A methionine on one strand of the Bacillaceae spore coat protein lies beneath a cluster of nonpolar and aromatic side chains from the 90-residue helical minibinder considered here. Around it, this target offers strands and loops that mix nonpolar groups with hydroxyls and exposed backbone.

Target sequence: MESCDCRATLSATAVPVETLINRFPSSGMITVSARICDVNCSVKNSYISILYGDHQDQNNSFVFKSMLSSLPTCEPVSGGGIGMILTSKGEASGVNFNDNAILSNIHLLHETIIGNAICSILLTANGRTFEVPGCIFCISENNQN

Starting binder: MDKKSILEILLLLAKLNLDAMKGDSKEFLKVYSELQSKHPDKVDKLYNDPDNDEFKKGVKKIDDAVINNEDPIKELEKLIKKLKKEIKKQ

This is the structural model for those sequences.
């Protein structure tokens, strides 16, 4: 019957990444797993999980989990794909990143030439910021039809 | 890098994903620490090696368990059991 044009199911496992911790350069390993909406654009079972292991300081490693409560925004992008932007509140577990956390920005890009990427992650928890300013490639089941 | 070592790394990566989906941050940090101590820099090297089909196929199986199944936890647990059996064959 109905199909949701703004949904994604994605995974990136232990991808090497350059990051910013409180605006200072770092690097690590990131795992992102997400289900964003179903075929009916319902967020009921939607989630985002981000696992970050910092190569320089283990105290900056964390797990973030969020159940989505609001719909993402999708826009067409150059190159014949779609970009998705979302925000989410969740919980971080780690030494420096803990307690209530806000995923302020995550851009999911699906492009016919580059493929699927997760870009521009910004997460705040406990007065600290974690950023992935670039992109990491992921596998996605993109149902943009 | 030999096949057994690649399979052992893939097993740890599957466990990382499982721990995240269960929300088990203590187990995640434990598995991450094991990965760094036993296999320093090896994940980065494997990701940058375009010719390592065993690693690419293994990561794809982990990612596929997450994206293509209604119960990713159950599929990851199946994959972990399969990886353990494959490691024993080496």
């Amino acid at each position: 019957m109905e199909s949701c044009d703004c949904r994604a199911t994605l995974s990136a496992t232990a991808v090497p990444v350059e990051t910013l911790i409180n605006r200072f350069p770092s690097s690590g390993m990131i795992t992102v797993s997400a289900r964003i909406c179903d075929v009916n654009c319902s967020v009921k079972n939607s989630y985002i999980s981000i696992l970050y292991g910092d190569h320089q300081d283990q105290n900056n490693s964390f797990v973030f989990k969020s159940m989505l409560s609001s719909l993402p925004t999708c826009e067409p992008v150059s190159g014949g794909g779609i970009g998705m932007i979302l925000t989410s509140k969740g919980e971080a577990s780690g030494v420096n990143f803990n307690d209530n956390a806000i995923l302020s920005n995550i851009h999911l890009l699906h492009e016919t030439i580059i493929g699927n990427a997760i870009c521009s992650i910004l997460l705040t928890a406990n007065g600290r910021t974690f950023e992935v300013p670039g992109c990491i490639f992921c596998i996605s089941e993109n149902n943009q039809n | 890098m030999d096949k057994k070592s690649i399979l052992e790394i893939l097993l740890l990566l599957a466990k990382l994903n499982l721990d995240a989906m269960k929300g088990d941050s203590k187990e995640f940090l434990k598995v991450y620490s094991e990965l760094q101590s036993k296999h320093p820099d090896k994940v980065d090297k494997l990701y940058n090696d375009p010719d390592n089909d065993e690693f690419k196929k293994g990561v794809k199986k982990i990612d596929d368990a997450v994206i293509n199944n209604e119960d990713p936890i159950k599929e990851l647990e199946k994959l972990i059991k399969k990886l353990k059996k494959e490691i024993k064959k080496q």

The methionine is target Met29, and binder helices 2 and 3 meet over it. Helix 1 reaches target Thr13 and Leu51, while helix 4 lies along target Thr9 to Thr13 and Ile139. Every structure and every change in binding described here is a prediction, not a measurement. Each step is compared with the template, meaning the best design so far, and substitutions always refer to the binder.

Scoring P72L suggests poorer binding to the target. Position 72 lies in helix 5, where neither proline nor leucine keeps a steady hold on the target. Binder Val43 loses its packing against target Met29, but the contacts offer no direct explanation. The starting design remains the template.

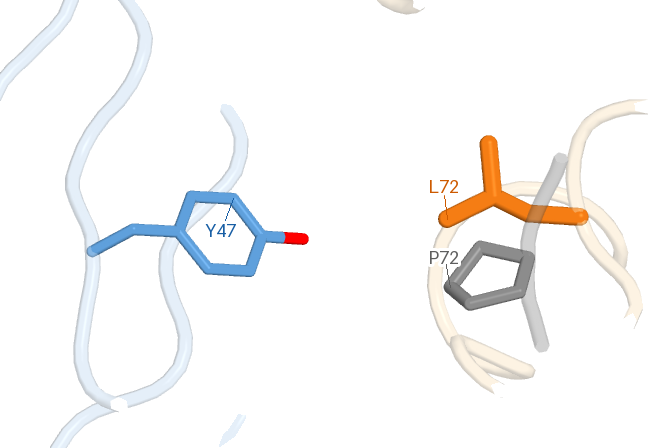
P72L is shown with target Tyr47, with the old side chain in gray, the new one in orange and the target residue in blue. The close-ups each come from a single predicted structure, whose polar contacts are dashed; the text follows the consensus of the predictions, so the two can differ.

With L13F, the binder is predicted to hold the target more tightly. Leucine at this helix 1 position touches only target Ala14, whereas phenylalanine covers both Thr13 and Ala14. The broad ring probably makes better use of these small loop residues. Elsewhere, binder Val43 gains contact with target Pro16, although binder Ile62 leaves target Thr13. L13F enters the template.

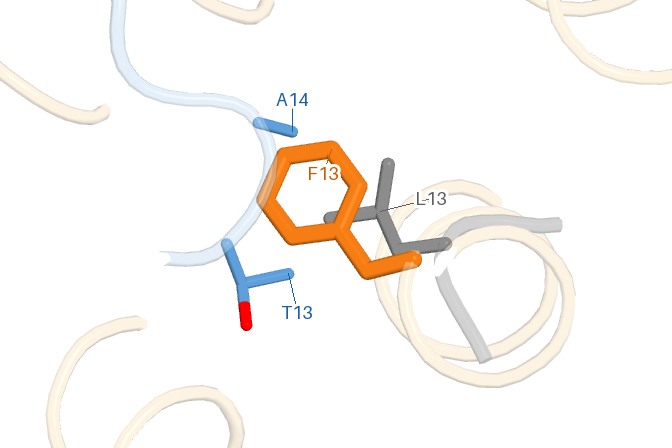
L13F is shown beside target Thr13 and Ala14.

Compared with the template, F28Y+L35I produces looser predicted binding. Both positions are in helix 2. Binder Tyr28 keeps the packing against target Leu51, Tyr52 and Val63 and adds a hydrogen bond to the backbone of target Gly53, while binder Ile35 still touches target Met29. Burying a hydroxyl may cost more than the bond returns, or the beta-branched isoleucine may suit the helix less well. The effects cannot be separated, and both substitutions are dropped.

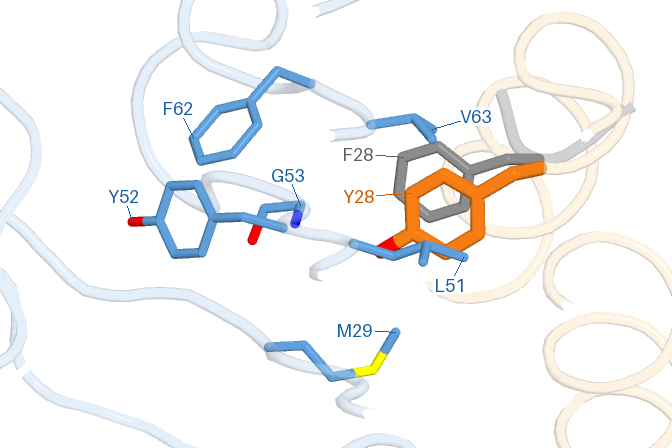
F28Y is shown among target Met29, Leu51, Tyr52, Gly53 and Val63.

Scoring I67Y suggests much poorer binding. In helix 4, isoleucine bridges two target segments, Thr9 to Ser11 and Ile139 to Glu141. Tyrosine gains hydrogen bonds to the backbone of the first but abandons the second, and binder Asp63 and Val66 stop packing against target Ser11. The nonpolar bridge appears to be worth more than the new bonds, so isoleucine stays.

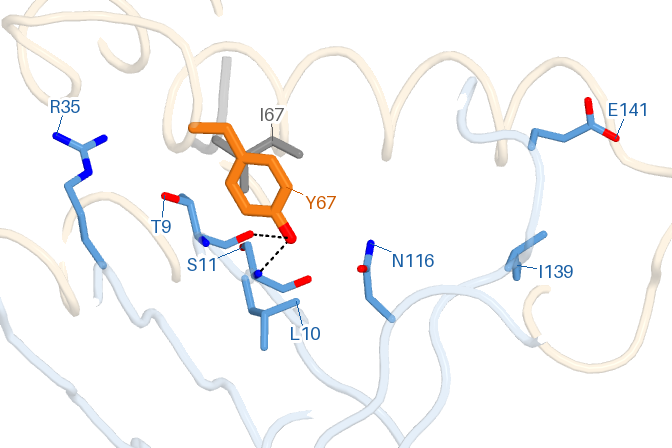
I67Y is shown with target Thr9, Leu10, Ser11, Ile139 and Glu141.

With Y47Q, the binder is expected to hold the target more loosely. The helix 3 tyrosine bonds to the backbone of target Thr13 and rests against target Val15 and Pro16. Glutamine bonds instead to the backbone of target Ala14 and keeps only the proline packing, while binder Leu35 loses target Met29. A flexible amide seems a poor replacement for the ring's surface, and the template is unchanged.

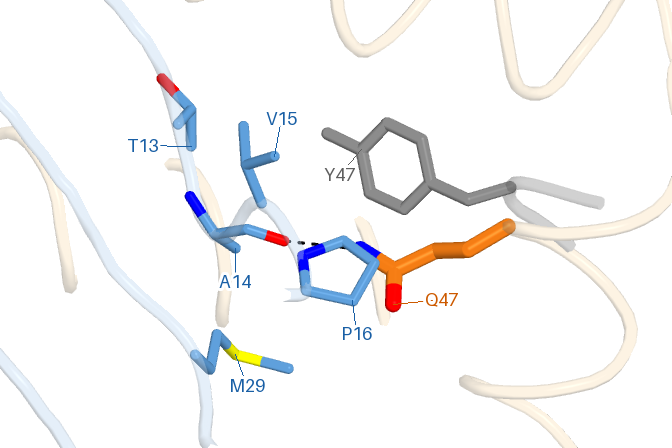
Y47Q is shown with target Thr13 to Pro16 and Met29.

Set against the template, Y32D produces looser modelled binding. This helix 2 tyrosine packs against target Met29, Gly53 and His55, and it hydrogen-bonds to His55 and the backbone of Gly53 and Asp54. Aspartate only grazes the area, probably because it is too short to fill it. A new bond from binder Gln36 to the backbone of target Asp54 does not appear to compensate, and tyrosine is retained.

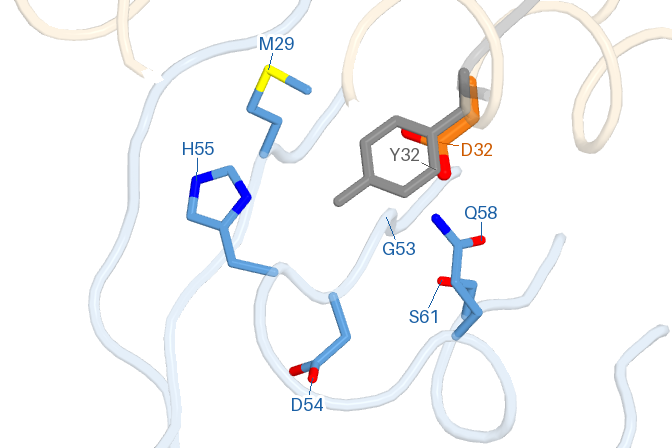
Y32D is shown with target Met29, Gly53, Asp54, His55, Gln58 and Ser61.

Scoring Y32A suggests far poorer binding. The variant cannot be placed on the target with confidence, so its contacts cannot be described. Alanine lacks both ring and hydroxyl, and the result fits the inference that binder Tyr32 anchors the interface. The substitution is discarded.

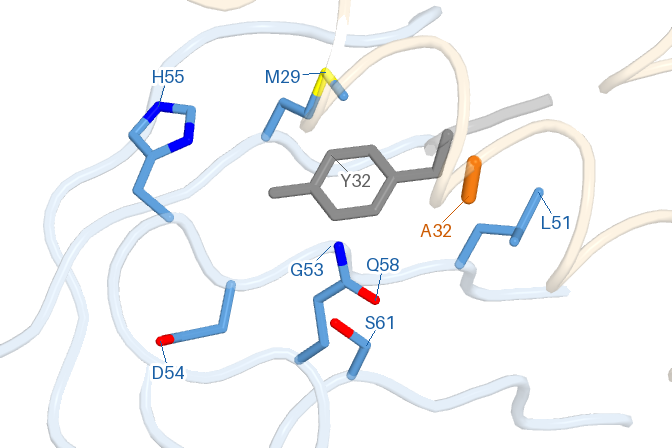
Y32A is shown with target Met29, Leu51, Gly53, Asp54 and His55.

With L35S, the binder is predicted to hold the target far more loosely. Leucine in helix 2 rests against target Met29, whereas the small, polar serine makes no lasting contact. Binder Val43 also leaves target Pro16. The methionine probably needs a nonpolar partner here, and leucine stays.

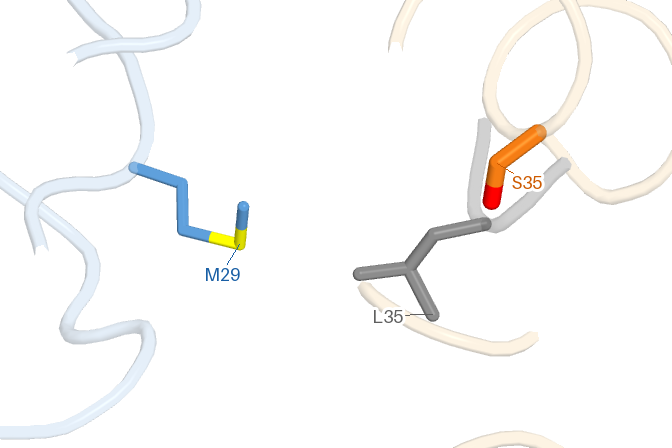
L35S is shown beside target Met29.

Compared with the template, L16I produces tighter predicted binding. Leucine in helix 1 only brushes target Ala14, Met29, Thr31 and Leu51, whereas isoleucine settles against Thr31. The side chains are the same size, so the gain probably comes from shape. L16I joins the template, even though binder Tyr32 loses its packing against target His55 and binder Ser33 its bond to target Gln58.

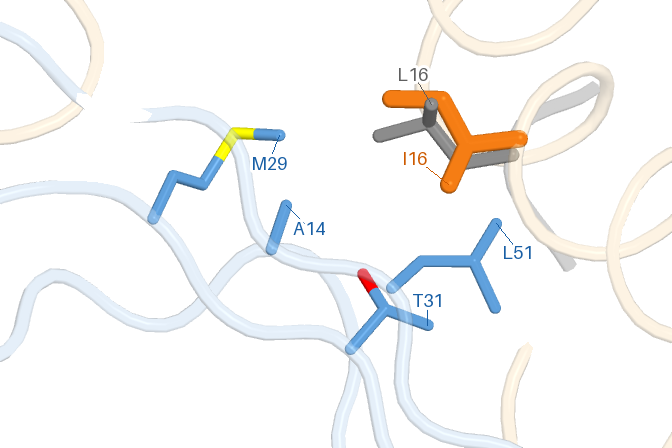
L16I is shown among target Ala14, Met29, Thr31 and Leu51.

Scoring M21Y suggests roughly unchanged binding. This helix 1 position bonds to target Lys65 through its own backbone, which either residue can do. The ring adds packing against target Tyr47 without an evident benefit, so methionine stays.

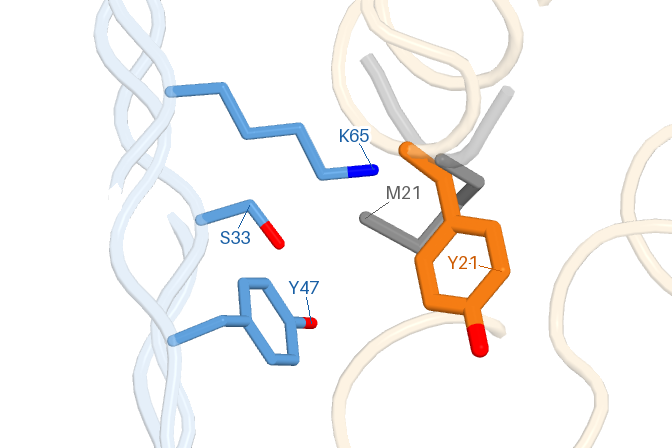
M21Y is shown with target Ser33, Tyr47 and Lys65.

With S25A+D63N, the binder is expected to grip the target more tightly. In helix 2, alanine keeps serine's contact with target Val63 and adds target Ser93. In helix 4, asparagine reproduces aspartate's hydrogen bonds to target Ser11 and Thr13 and its packing against Ser11 and Ile139. Alanine may steady its helix, and a neutral amide may be easier to bury than a carboxylate, but neither can be credited alone. Both pass into the template.

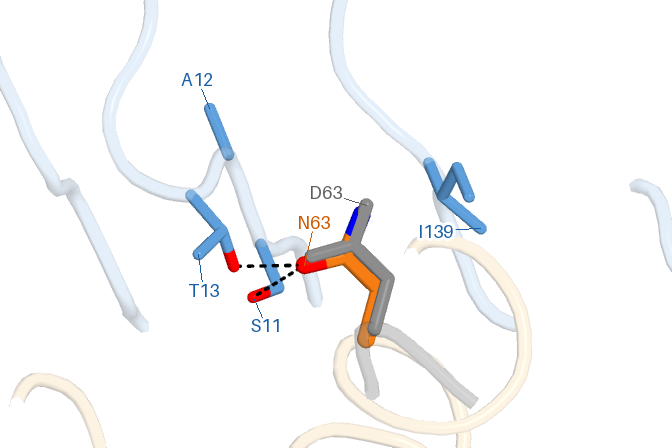
D63N is shown with target Ser11, Ala12, Thr13 and Ile139.

Set against the template, D44W produces about equivalent computed binding. Aspartate and tryptophan at this helix 3 position both touch only target Pro16. The large ring apparently finds nothing further to cover, and aspartate is kept.

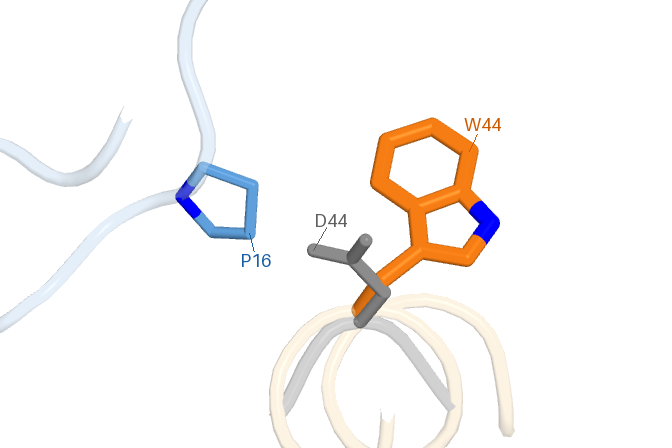
D44W is shown beside target Pro16.

Scoring N63H suggests poorer binding. Histidine keeps the bond to target Ser11 and the packing against Ser11 and Ile139, but loses the bond to Thr13. Binder Val66 also leaves target Ser11. The ring seems less able than the amide to link both target hydroxyls, so asparagine remains.

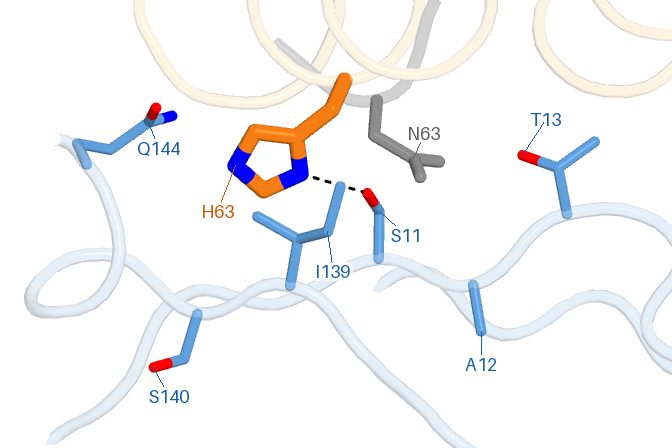
N63H is shown with target Ser11, Thr13, Ile139 and Ser140.

With Y47Q, now made on the updated template, the binder is predicted to hold the target much more loosely. Glutamine again trades the backbone bond at target Thr13 for one at Ala14 and gives up Val15. This time, binder Met21 also loses its backbone bond to target Lys65. The repeated loss strengthens the case for tyrosine, which stays.

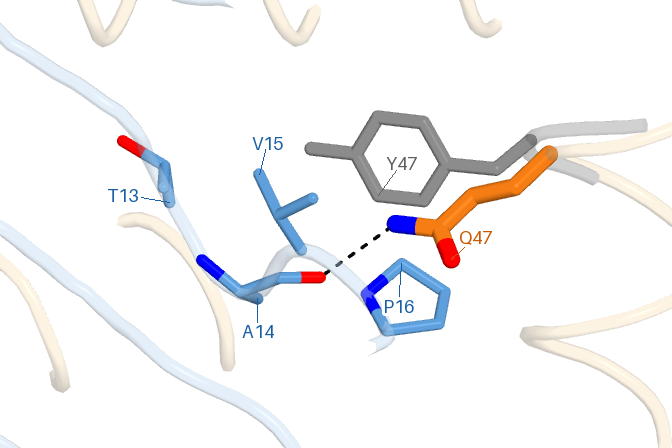
Y47Q is shown with target Thr13, Ala14, Val15 and Pro16.

Compared with the template, N17R produces far looser predicted binding. Asparagine in helix 1 bonds to target Thr13. Arginine keeps that bond and adds others to target Ser11 and Ser33, but binder Met21 loses target Tyr47 and Lys65, and binder Val66 loses target Ser11. The long, charged side chain may crowd its neighbours and be costly to bury. Asparagine is retained.

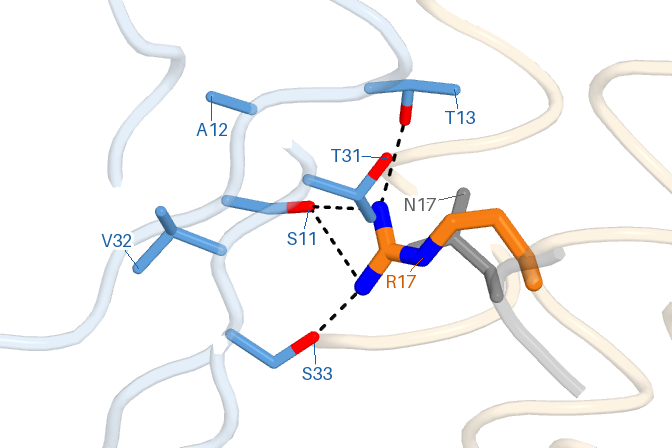
N17R is shown among target Ser11, Thr13, Thr31 and Ser33.

Scoring A20M+N63H suggests poorer binding. Alanine in helix 1 touches target Leu51, and methionine extends this packing to target Thr31, Val32, Ser33 and Ser49. Histidine again lacks the bond to target Thr13. Since N63H alone is also unfavorable, the methionine's own effect is unclear, but it does not rescue the pair. Neither is kept.

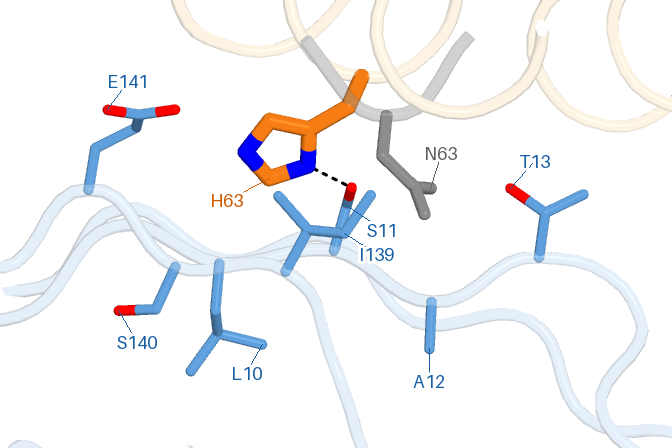
N63H is shown with target Leu10 to Thr13 and Ile139 to Glu141.

With Q36R, the binder is expected to hold the target much as the template does. Glutamine in helix 2 bonds to target His55, while arginine packs against that residue and bonds to its backbone. The arrangements seem comparable, and glutamine stays.

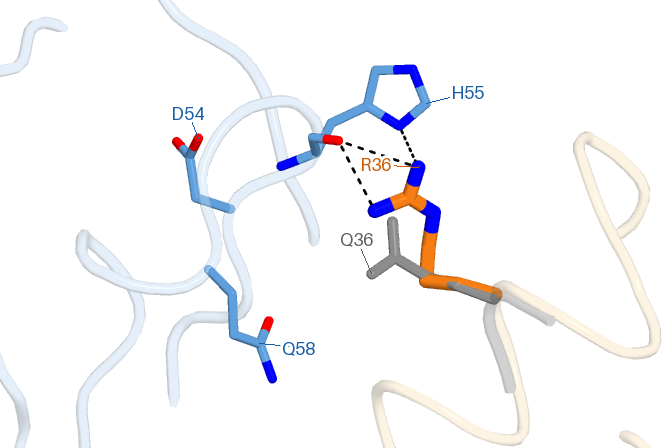
Q36R is shown with target Asp54, His55 and Gln58.

Set against the template, Q36M produces roughly equivalent modelled binding. Methionine gives up the hydrogen bond and only skims target Met29 and His55, which suggests that the bond contributes little. The template is unchanged.

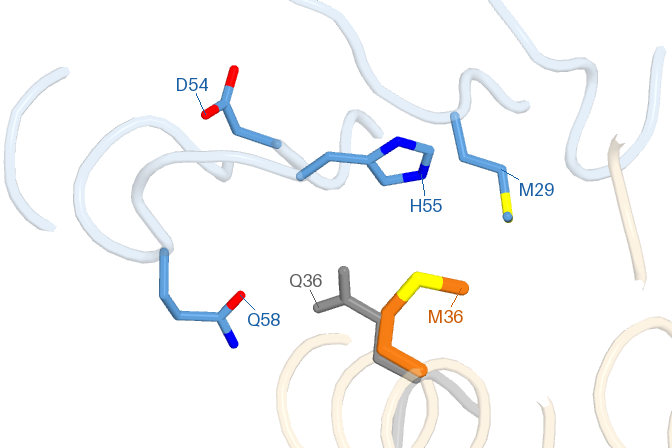
Q36M is shown with target Met29, Asp54, His55 and Gln58.

The best design overall carries L13F+L16I+S25A+D63N. It is predicted to bind far better than the starting binder, and its interface is modelled with confidence.

Final binder: MDKKSILEILLLFAKINLDAMKGDAKEFLKVYSELQSKHPDKVDKLYNDPDNDEFKKGVKKINDAVINNEDPIKELEKLIKKLKKEIKKQ

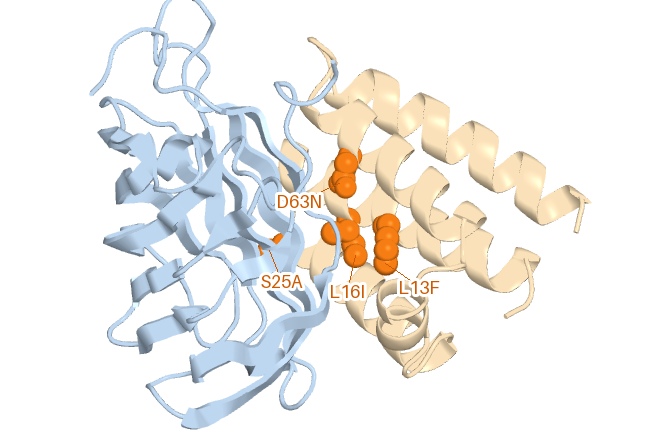
The final complex is shown with the target in pale blue, the binder in pale orange and the side chains that differ from the start as orange spheres.

The predictions favor aromatic anchors that combine packing with bonds to the target's backbone: binder Tyr32 over target Met29 and Gly53 to His55, and binder Tyr47 along target Thr13 to Pro16. They also favor well-fitted nonpolar side chains, with binder Phe13 on target Thr13 and Ala14, binder Ile16 on target Thr31, binder Leu35 on target Met29, and binder Ile67 bridging target Leu10 and Ile139. Binder position 63 does best with a compact polar group that reaches both target Ser11 and Thr13, and asparagine there is favored together with binder Ala25.

Binder positions 21, 36 and 44 tolerate the replacements tried without predicted gain. The changes to avoid are shrinking the anchors, putting a small polar residue at binder position 35, and introducing bulky polar groups at binder positions 17, 63 or 67, along with P72L and the pair F28Y+L35I. On this surface, the predictions favor preserving close packing over adding hydrogen bonds at its expense.